Biochemist: The target is a probable glycine cleavage system H protein from the Asgard group: MVKVQKDTELYDVPDDLLYVQFIGTVGHVWVRLENGKARVGITDYGQKQLKEIVYVEVPSTGSEVEMLVFEGENPKSKPIGTIESQKTSIELFSPISGKIEEINDEIEDNPSIINQDPYDDGWIALIDPSNLENEKEKLWTAEKYAQELENL

The starting nanobody, numbered sequentially along its chain, is: QVQLVESGGGLVQAGDSLRLSCAASGLTISAFPMGWFRQAPGREREFVASISGIRGRTYGTDSVKGRFAISRDNAKNTMYLQMNSLKPEDTAVYYCAAGGWGNEVDDYQYWGQGTQVTVSS

The two are predicted to dock like this:
Amino acid sequence: MVKVQKDTELYDVPDDLLYVQFIGTVGHVWVRLENGKARVGITDYGQKQLKEIVYVEVPSTGSEVEMLVFEGENPKSKPIGTIESQKTSIELFSPISGKIEEINDEIEDNPSIINQDPYDDGWIALIDPSNLENEKEKLWTAEKYAQELENL
Amino acid sequence: QVQLVESGGGLVQAGDSLRLSCAASGLTISAFPMGWFRQAPGREREFVASISGIRGRTYGTDSVKGRFAISRDNAKNTMYLQMNSLKPEDTAVYYCAAGGWGNEVDDYQYWGQGTQVTVSS
């Protein structure tokens, strides 16, 4: 477990996960590789910045998604959903290309589970990757993600 | 090279309306939360309103609810603040900002130069 201290807040960054690149509020998505599938959710930093999450719009099972990539400061990939809190909303981007195989049923009825347990029960989607071997090399380690958080 | 440029400020009388614009370059405004903040002389910069998400959900501080409306035109890459029923206490420099998490000044990554709004009695 990597931990990042910023001001009075401590953020958990599990060292067994991978992380998509972020710029500003875009990104902050973790990946757990499970038997050739990719489980994804919002990082502890992301959920703490959002405060209480009240609604999540997720893609349908079977939807095609593309890995988040940037052109300059801007995301080139389409968002796959929206996360809304009491104070703001952000777009959810996929950390990996593929097809949505499963969505966490708990999210619709209890979106705050993302706040309570972002790395386990708060998972959002399971993706069947289409280009895993190439794309996983572009994902950040926990150390790299933590270093970039400290630079914020 | 992200730039945010406010315009539309000026001197008006209480009860008047103004529309502020924030033209963005180097940043696609629909991909990031966008916000309006204001700063009166001798006070800290405070949150006014924000717009975020693909559907353009809006958030606003209580003191301006019902009077100010935030919007955006993604084709023009421009955010707006429609200010109606202006009061002398709305007098401030208004700033647009991008890439933050809701109403916290310190969370926003990009800032404009500000535009002065002065409301006389």

Structural biologist: All structures and binding changes here are computed predictions, not observations.

Biochemist: Would Asn103Leu, in the binder's CDR3, disrupt binding?

Structural biologist: Yes, predicted binding weakens. Asparagine only grazes target Lys87, while leucine packs against it. Contacts form elsewhere, but binder Pro33 loses target Thr25, and binder Tyr59 loses target Ser85 and Gln86, which may outweigh the gains.

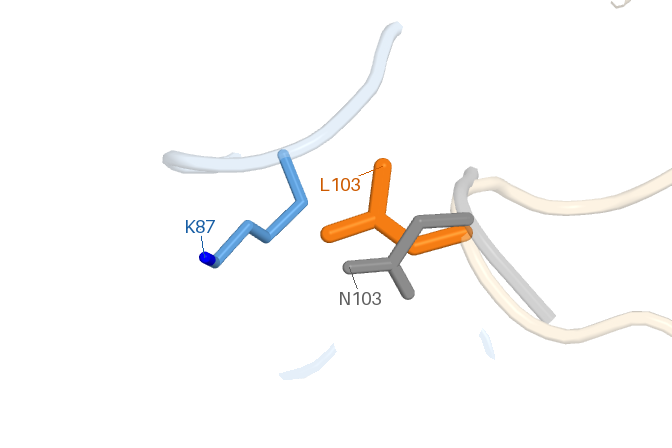
Asn103Leu beside target Lys87, with the old side chain gray, the new one orange and the target blue. The close-ups each come from a single predicted structure, whose polar contacts are dashed; the description keeps to bonds found in a majority of the models.

Biochemist: How would binding shift with Ser52Ala in CDR2?

Structural biologist: It would probably strengthen, and this mutant becomes the current lead. Serine's hydrogen bonds to target Ser89 give way to simple packing, and binder Arg55 switches its salt bridge from target Glu57 to Glu84. Perhaps a methyl suits this spot better than a hydroxyl that must shed water.

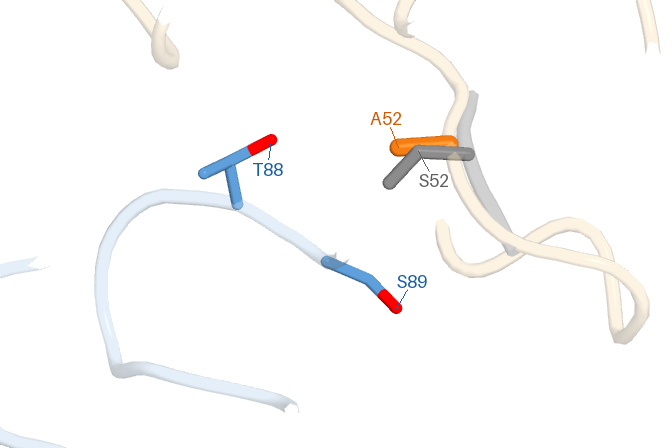
Ser52Ala with target Thr88 and Ser89.

Biochemist: Is Leu27Ala+Phe32Ile, in CDR1, a gain, a loss or neutral?

Structural biologist: A predicted loss. Position 27 skims target Asn74 either way. Phe32 rests against target Val26 and Pro75, whereas isoleucine hardly reaches Val26. Losing the broad ring is a plausible cause, though the mutations aren't separated.

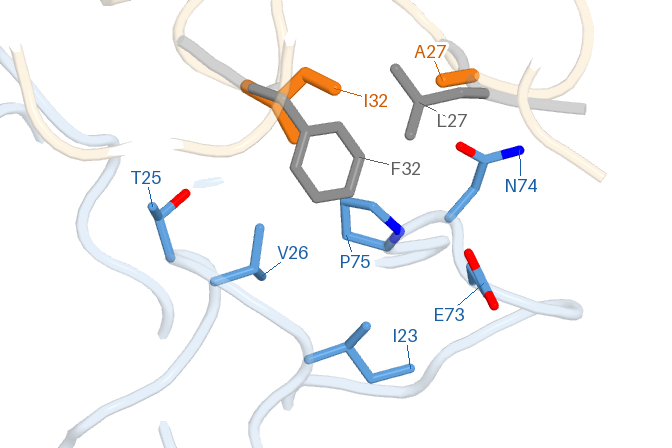
Leu27Ala+Phe32Ile near target Val26, Asn74 and Pro75.

Biochemist: Would Pro33Phe+Tyr59Asn, in CDR1 and CDR2, disrupt binding?

Structural biologist: Yes, severely: the prediction gives no reliable complex. In the current lead, Pro33 sits against target Thr25, and Tyr59 lies along target Gln86 to Thr88, hydrogen bonding to the Thr88 backbone. Phenylalanine could crowd the first site, and asparagine would cover less of the second.

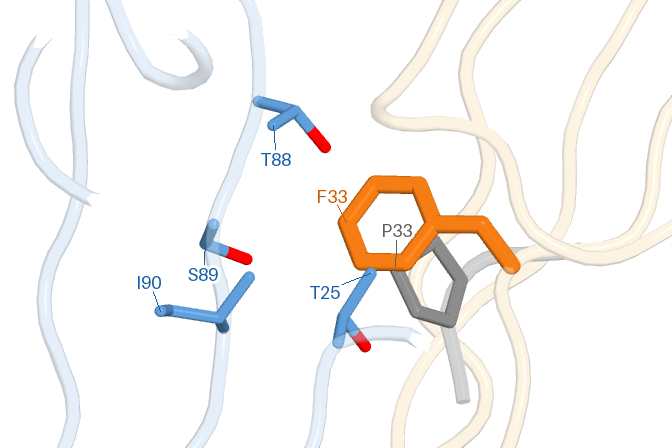
Pro33Phe with target Thr25, Thr88, Ser89 and Ile90.

Biochemist: What would Trp101Phe, in CDR3, do to binding?

Structural biologist: It would likely weaken. Tryptophan nestles among target Thr25, His28, Tyr45, Gln49, Leu50 and Ile90. Phenylalanine keeps most of these but loses His28 and a backbone hydrogen bond to target Lys87. Although binder Asp107 gains a salt bridge to Lys87, the smaller ring seems to fill the site less well.

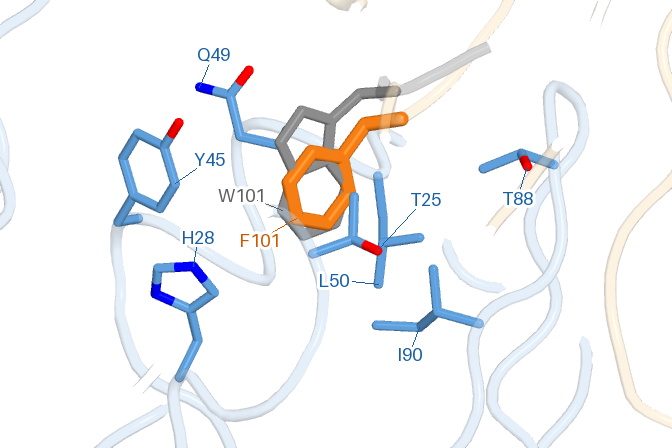
Trp101Phe among target Thr25, His28, Tyr45, Gln49, Leu50 and Ile90.

Biochemist: How would you label Gly99Thr+Gly100Pro, also in CDR3?

Structural biologist: A large predicted loss, with no trustworthy binding pose. Both glycines only brush target Thr25, but they lead into binder Trp101. A branched side chain and a rigid proline may prevent the loop shape that seats it.

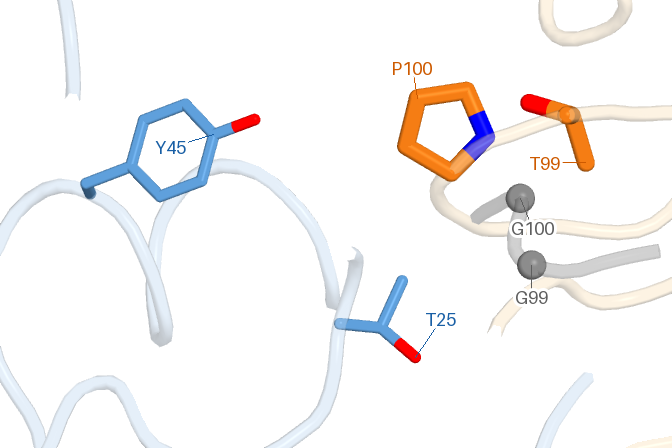
Gly99Thr+Gly100Pro near target Thr25 and Tyr45.

Biochemist: Would Gly53Arg, in CDR2, disrupt binding?

Structural biologist: Yes, drastically, and the modelled placement becomes uncertain. Glycine makes slight contact with target Ser89 and Glu91. Arginine might seem a good partner for that glutamate, but I suspect it lacks room, or the loop needs glycine's backbone freedom.

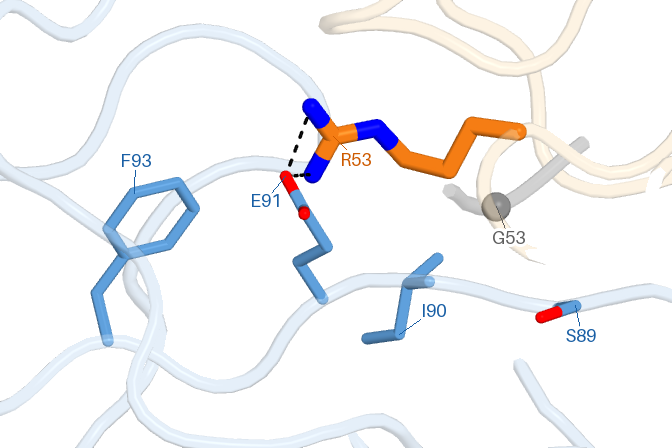
Gly53Arg beside target Ser89, Ile90, Glu91 and Phe93.

Biochemist: How would binding shift with Ala31Val+Asp107Glu, in CDR1 and CDR3?

Structural biologist: It would probably strengthen, so both mutations join the current lead. Valine keeps alanine's contact with target Pro75 and adds Phe93, extending a hydrophobic patch. The longer glutamate forms a salt bridge with target Lys87, which aspartate only grazes, though binder Trp101 loses its backbone hydrogen bond there. Either mutation could be responsible.

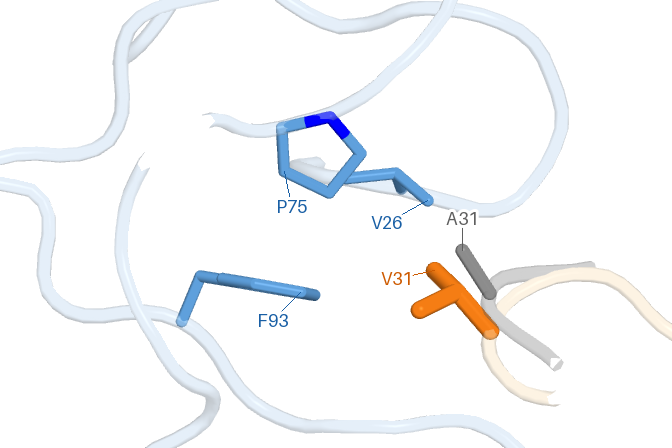
Ala31Val with target Val26, Pro75 and Phe93.

Biochemist: Gain, loss or neutral for Gly53Arg+Arg55Gln+Gly102Lys, across CDR2 and CDR3?

Structural biologist: A heavy predicted loss, without a credible complex. Gly53Arg is already damaging alone. Glutamine also removes the charge that pairs Arg55 with target Glu84, and lysine puts a positive charge near target Lys87, but their shares are unknown.

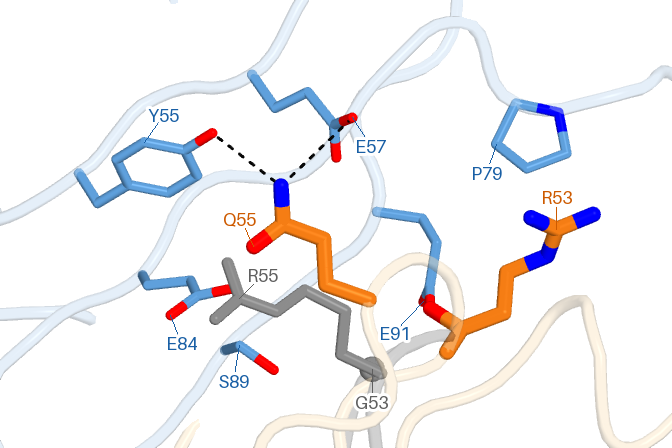
Gly53Arg+Arg55Gln near target Tyr55, Glu84, Ser89 and Glu91.

Biochemist: Would Gly26Thr+Ala52Ser, in CDR1 and CDR2, disrupt binding?

Structural biologist: Yes, it is expected to weaken. Position 26 keeps its backbone hydrogen bond to target Asn74. Serine adds hydrogen bonds to target Thr88 and Ser89, while binder Arg57 stops packing against target Glu84. This fits the earlier preference for alanine, though threonine may contribute.

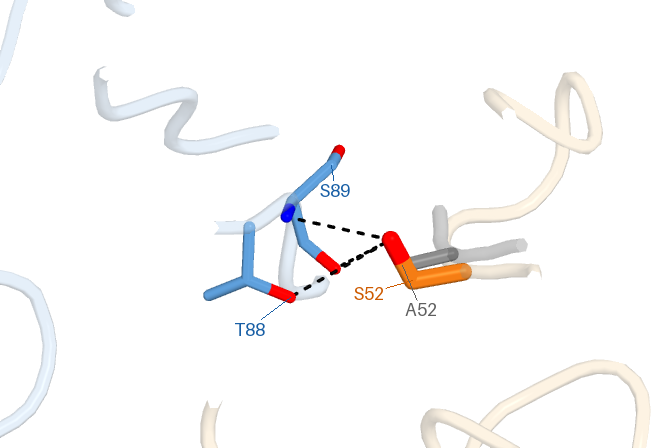
Ala52Ser beside target Thr88 and Ser89.

Biochemist: And how would binding respond to Ala52Asn+Trp101Phe?

Structural biologist: It would likely weaken sharply. Asparagine adds a hydrogen bond to target Thr88, phenylalanine again loses target His28, and CDR1 gives up contacts with target Asn74 and Pro75. Trp101Phe alone costs less in an earlier design, suggesting that a larger polar residue at 52 compounds the damage.

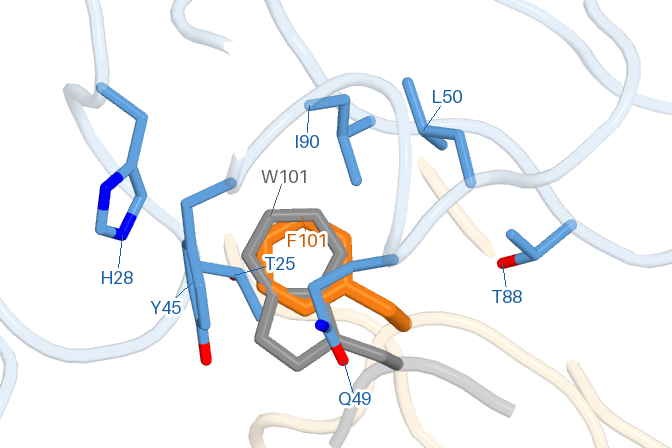
Trp101Phe with target His28, Tyr45, Leu50 and Ile90.

Biochemist: Which label fits Leu27Met+Gly53Gln+Gly102Ile, one in each CDR?

Structural biologist: Loss, predicted to be large, with no dependable pose. The original residues only lightly touch the target, at Asn74, at Ser89 and Glu91, and at Lys87 respectively, so lost contacts explain little. Replacing two glycines may crowd or distort the loops.

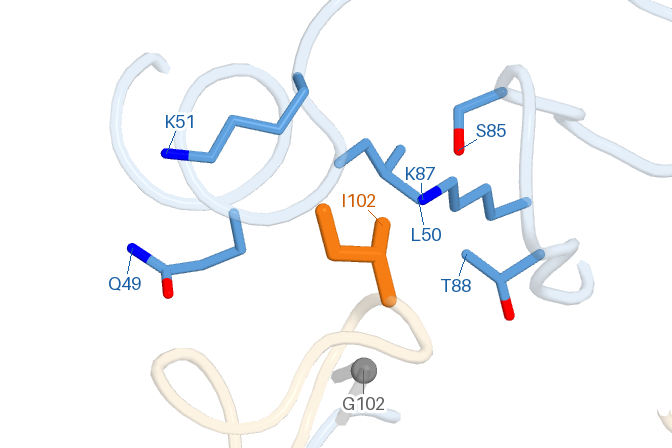
Gly102Ile near target Gln49, Leu50, Lys87 and Thr88.

Biochemist: Would Tyr59Asn+Glu107Thr+Gln109Val, in CDR2 and CDR3, disrupt binding?

Structural biologist: No, predicted binding looks undisturbed, and the current lead stays. Asparagine trades tyrosine's contacts with target Lys87 and Thr88 for a hydrogen bond to the Lys87 backbone. Salt bridges from binder positions 107 and 57 disappear, and position 109 remains marginal. New hydrogen bonds from binder Arg57 and Gly99 to the target backbone may compensate. This tolerance makes Pro33Phe the likelier culprit in its earlier pairing with Tyr59Asn.

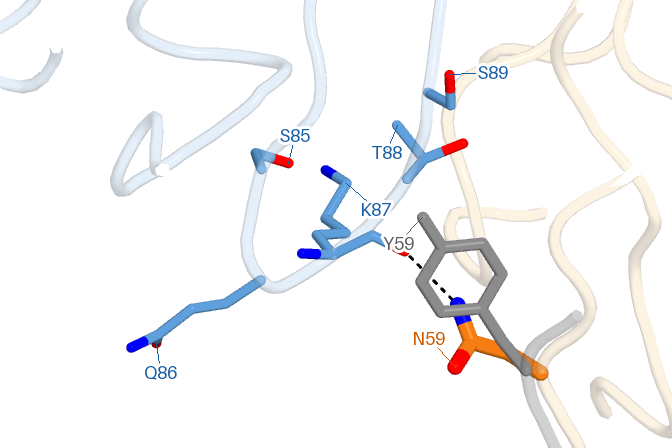
Tyr59Asn along target Gln86, Lys87 and Thr88.

Biochemist: How would binding shift with Phe32Tyr+Asn103Phe+Asp106Ser, in CDR1 and CDR3?

Structural biologist: It would probably strengthen, and this becomes the current lead. Tyrosine keeps target Val26 and loses Pro75, but its hydroxyl allows hydrogen bonds to the backbone of target Ile23 and Glu73. Phe103 packs against target Lys87, where asparagine has no stable contact, and neither residue at 106 engages the target. Credit is uncertain, especially as leucine at 103 also reaches Lys87 without helping.

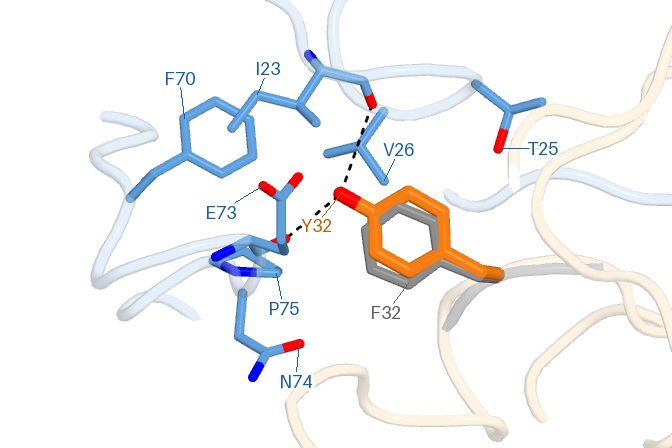
Phe32Tyr among target Ile23, Val26, Glu73 and Pro75.

Biochemist: Is Gly100Ser+Trp101Gln, in CDR3, a gain, a loss or neutral?

Structural biologist: A major predicted loss, leaving no convincing complex. Glutamine probably cannot replace tryptophan's broad packing against target Tyr45, Leu50 and Ile90, and serine may also hinder the loop near target Thr25.

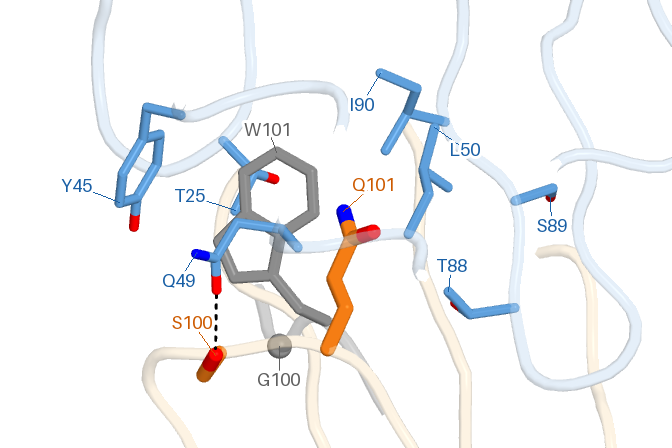
Gly100Ser+Trp101Gln near target Thr25, Tyr45, Leu50 and Ile90.

Biochemist: Would Pro33Lys+Tyr59Phe+Trp101His, spanning all three CDRs, disrupt binding?

Structural biologist: Yes, the prediction is far poorer and the pose unresolved. Lysine replaces a compact contact with target Thr25, phenylalanine lacks the hydroxyl for bonding to the backbone of target Ser85 and Thr88, and histidine is smaller and more polar than tryptophan. Any of them could contribute.

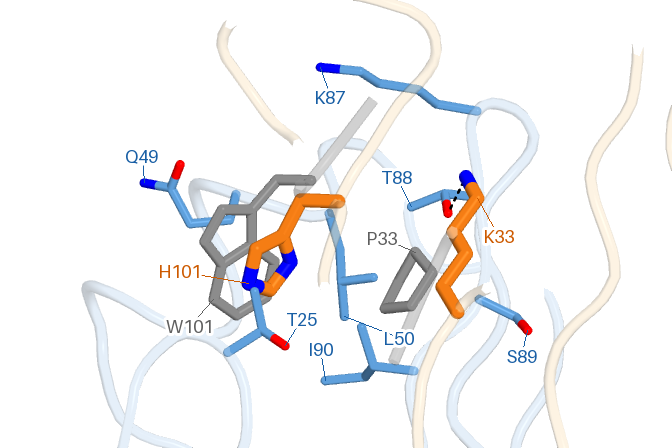
Pro33Lys+Trp101His near target Thr25, Leu50 and Ile90.

Biochemist: What would Gly100Asn alone do to binding?

Structural biologist: It would likely weaken greatly, with no well-defined pose. Glycine scarcely meets target Thr25 and Thr88, so I infer that its value lies in its small size or the backbone shape it permits beside binder Trp101.

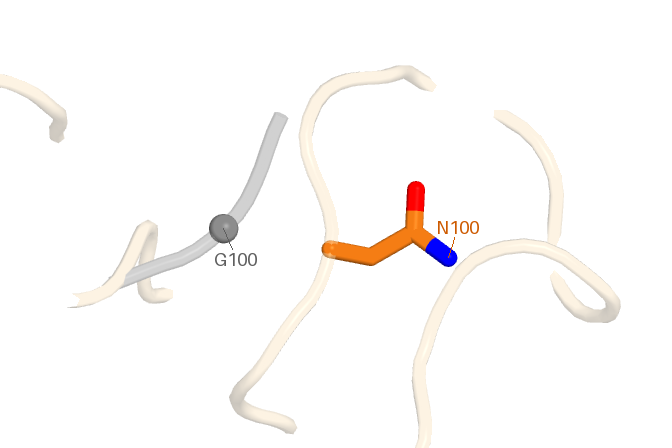
Gly100Asn in the binder's CDR3, with no target residue close enough to be drawn.

Biochemist: How would you label Trp101Arg?

Structural biologist: A large predicted loss, again with uncertain placement. Arginine is long, but it would presumably bring a charge against target Leu50 and Ile90 without matching tryptophan's broad aromatic surface.

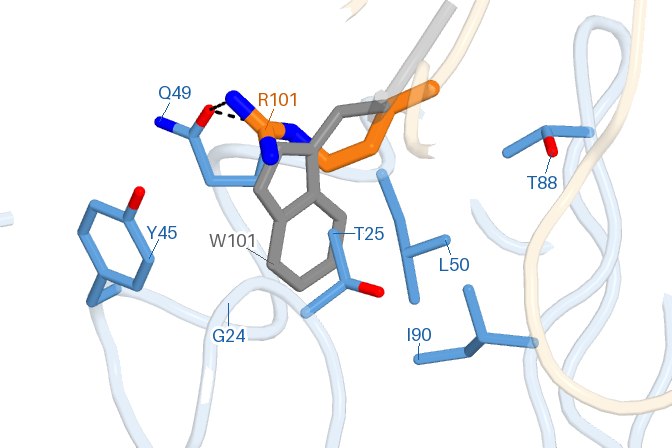
Trp101Arg among target Thr25, Tyr45, Gln49, Leu50 and Ile90.

Biochemist: Which design comes out best overall?

Structural biologist: The one carrying Ala31Val+Phe32Tyr+Ser52Ala+Asn103Phe+Asp106Ser+Asp107Glu, predicted to bind far better than the start, with a confidently modelled interface: QVQLVESGGGLVQAGDSLRLSCAASGLTISVYPMGWFRQAPGREREFVASIAGIRGRTYGTDSVKGRFAISRDNAKNTMYLQMNSLKPEDTAVYYCAAGGWGFEVSEYQYWGQGTQVTVSS

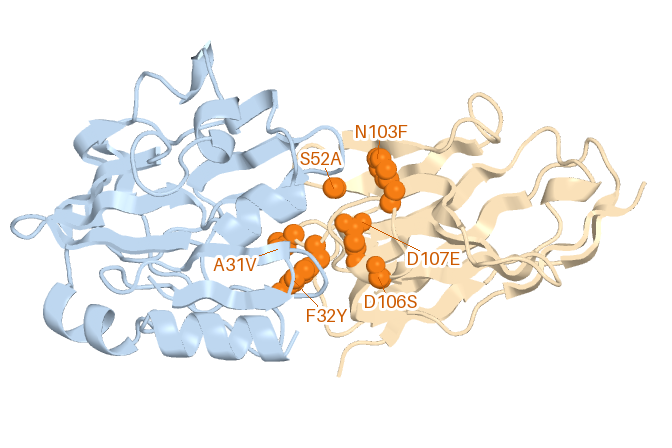
The final complex, with the target pale blue, the binder pale orange and side chains that differ from the start as orange spheres.

Biochemist: So what does this target want from a binder?

Structural biologist: The predictions favor tryptophan at binder position 101, filling the site around target His28, Tyr45, Leu50 and Ile90, with glycines at 100 and 53. They prefer alanine at 52 against target Ser89, even though polar alternatives make more hydrogen bonds. In CDR1, they favor hydrophobic Val31 against target Pro75 and Phe93, aromatic Tyr32 bonding to the target backbone, and compact Pro33 against target Thr25, although these preferences come from combined mutants.

The best design also pairs Arg55 and Arg57 with target Glu84, and surrounds target Lys87 with Tyr59, Phe103 and Glu107. That region appears more adaptable, since one mutant replaces both Tyr59 and Glu107 with little predicted change.

The predictions argue against smaller or charged residues at 101, polar ones at 52, and probably bulky ones at 33. Take particular care with the glycines at 53, 99, 100 and 102: they hardly contact the target, yet every mutant replacing one is predicted to bind far worse, though only 53 and 100 are changed alone.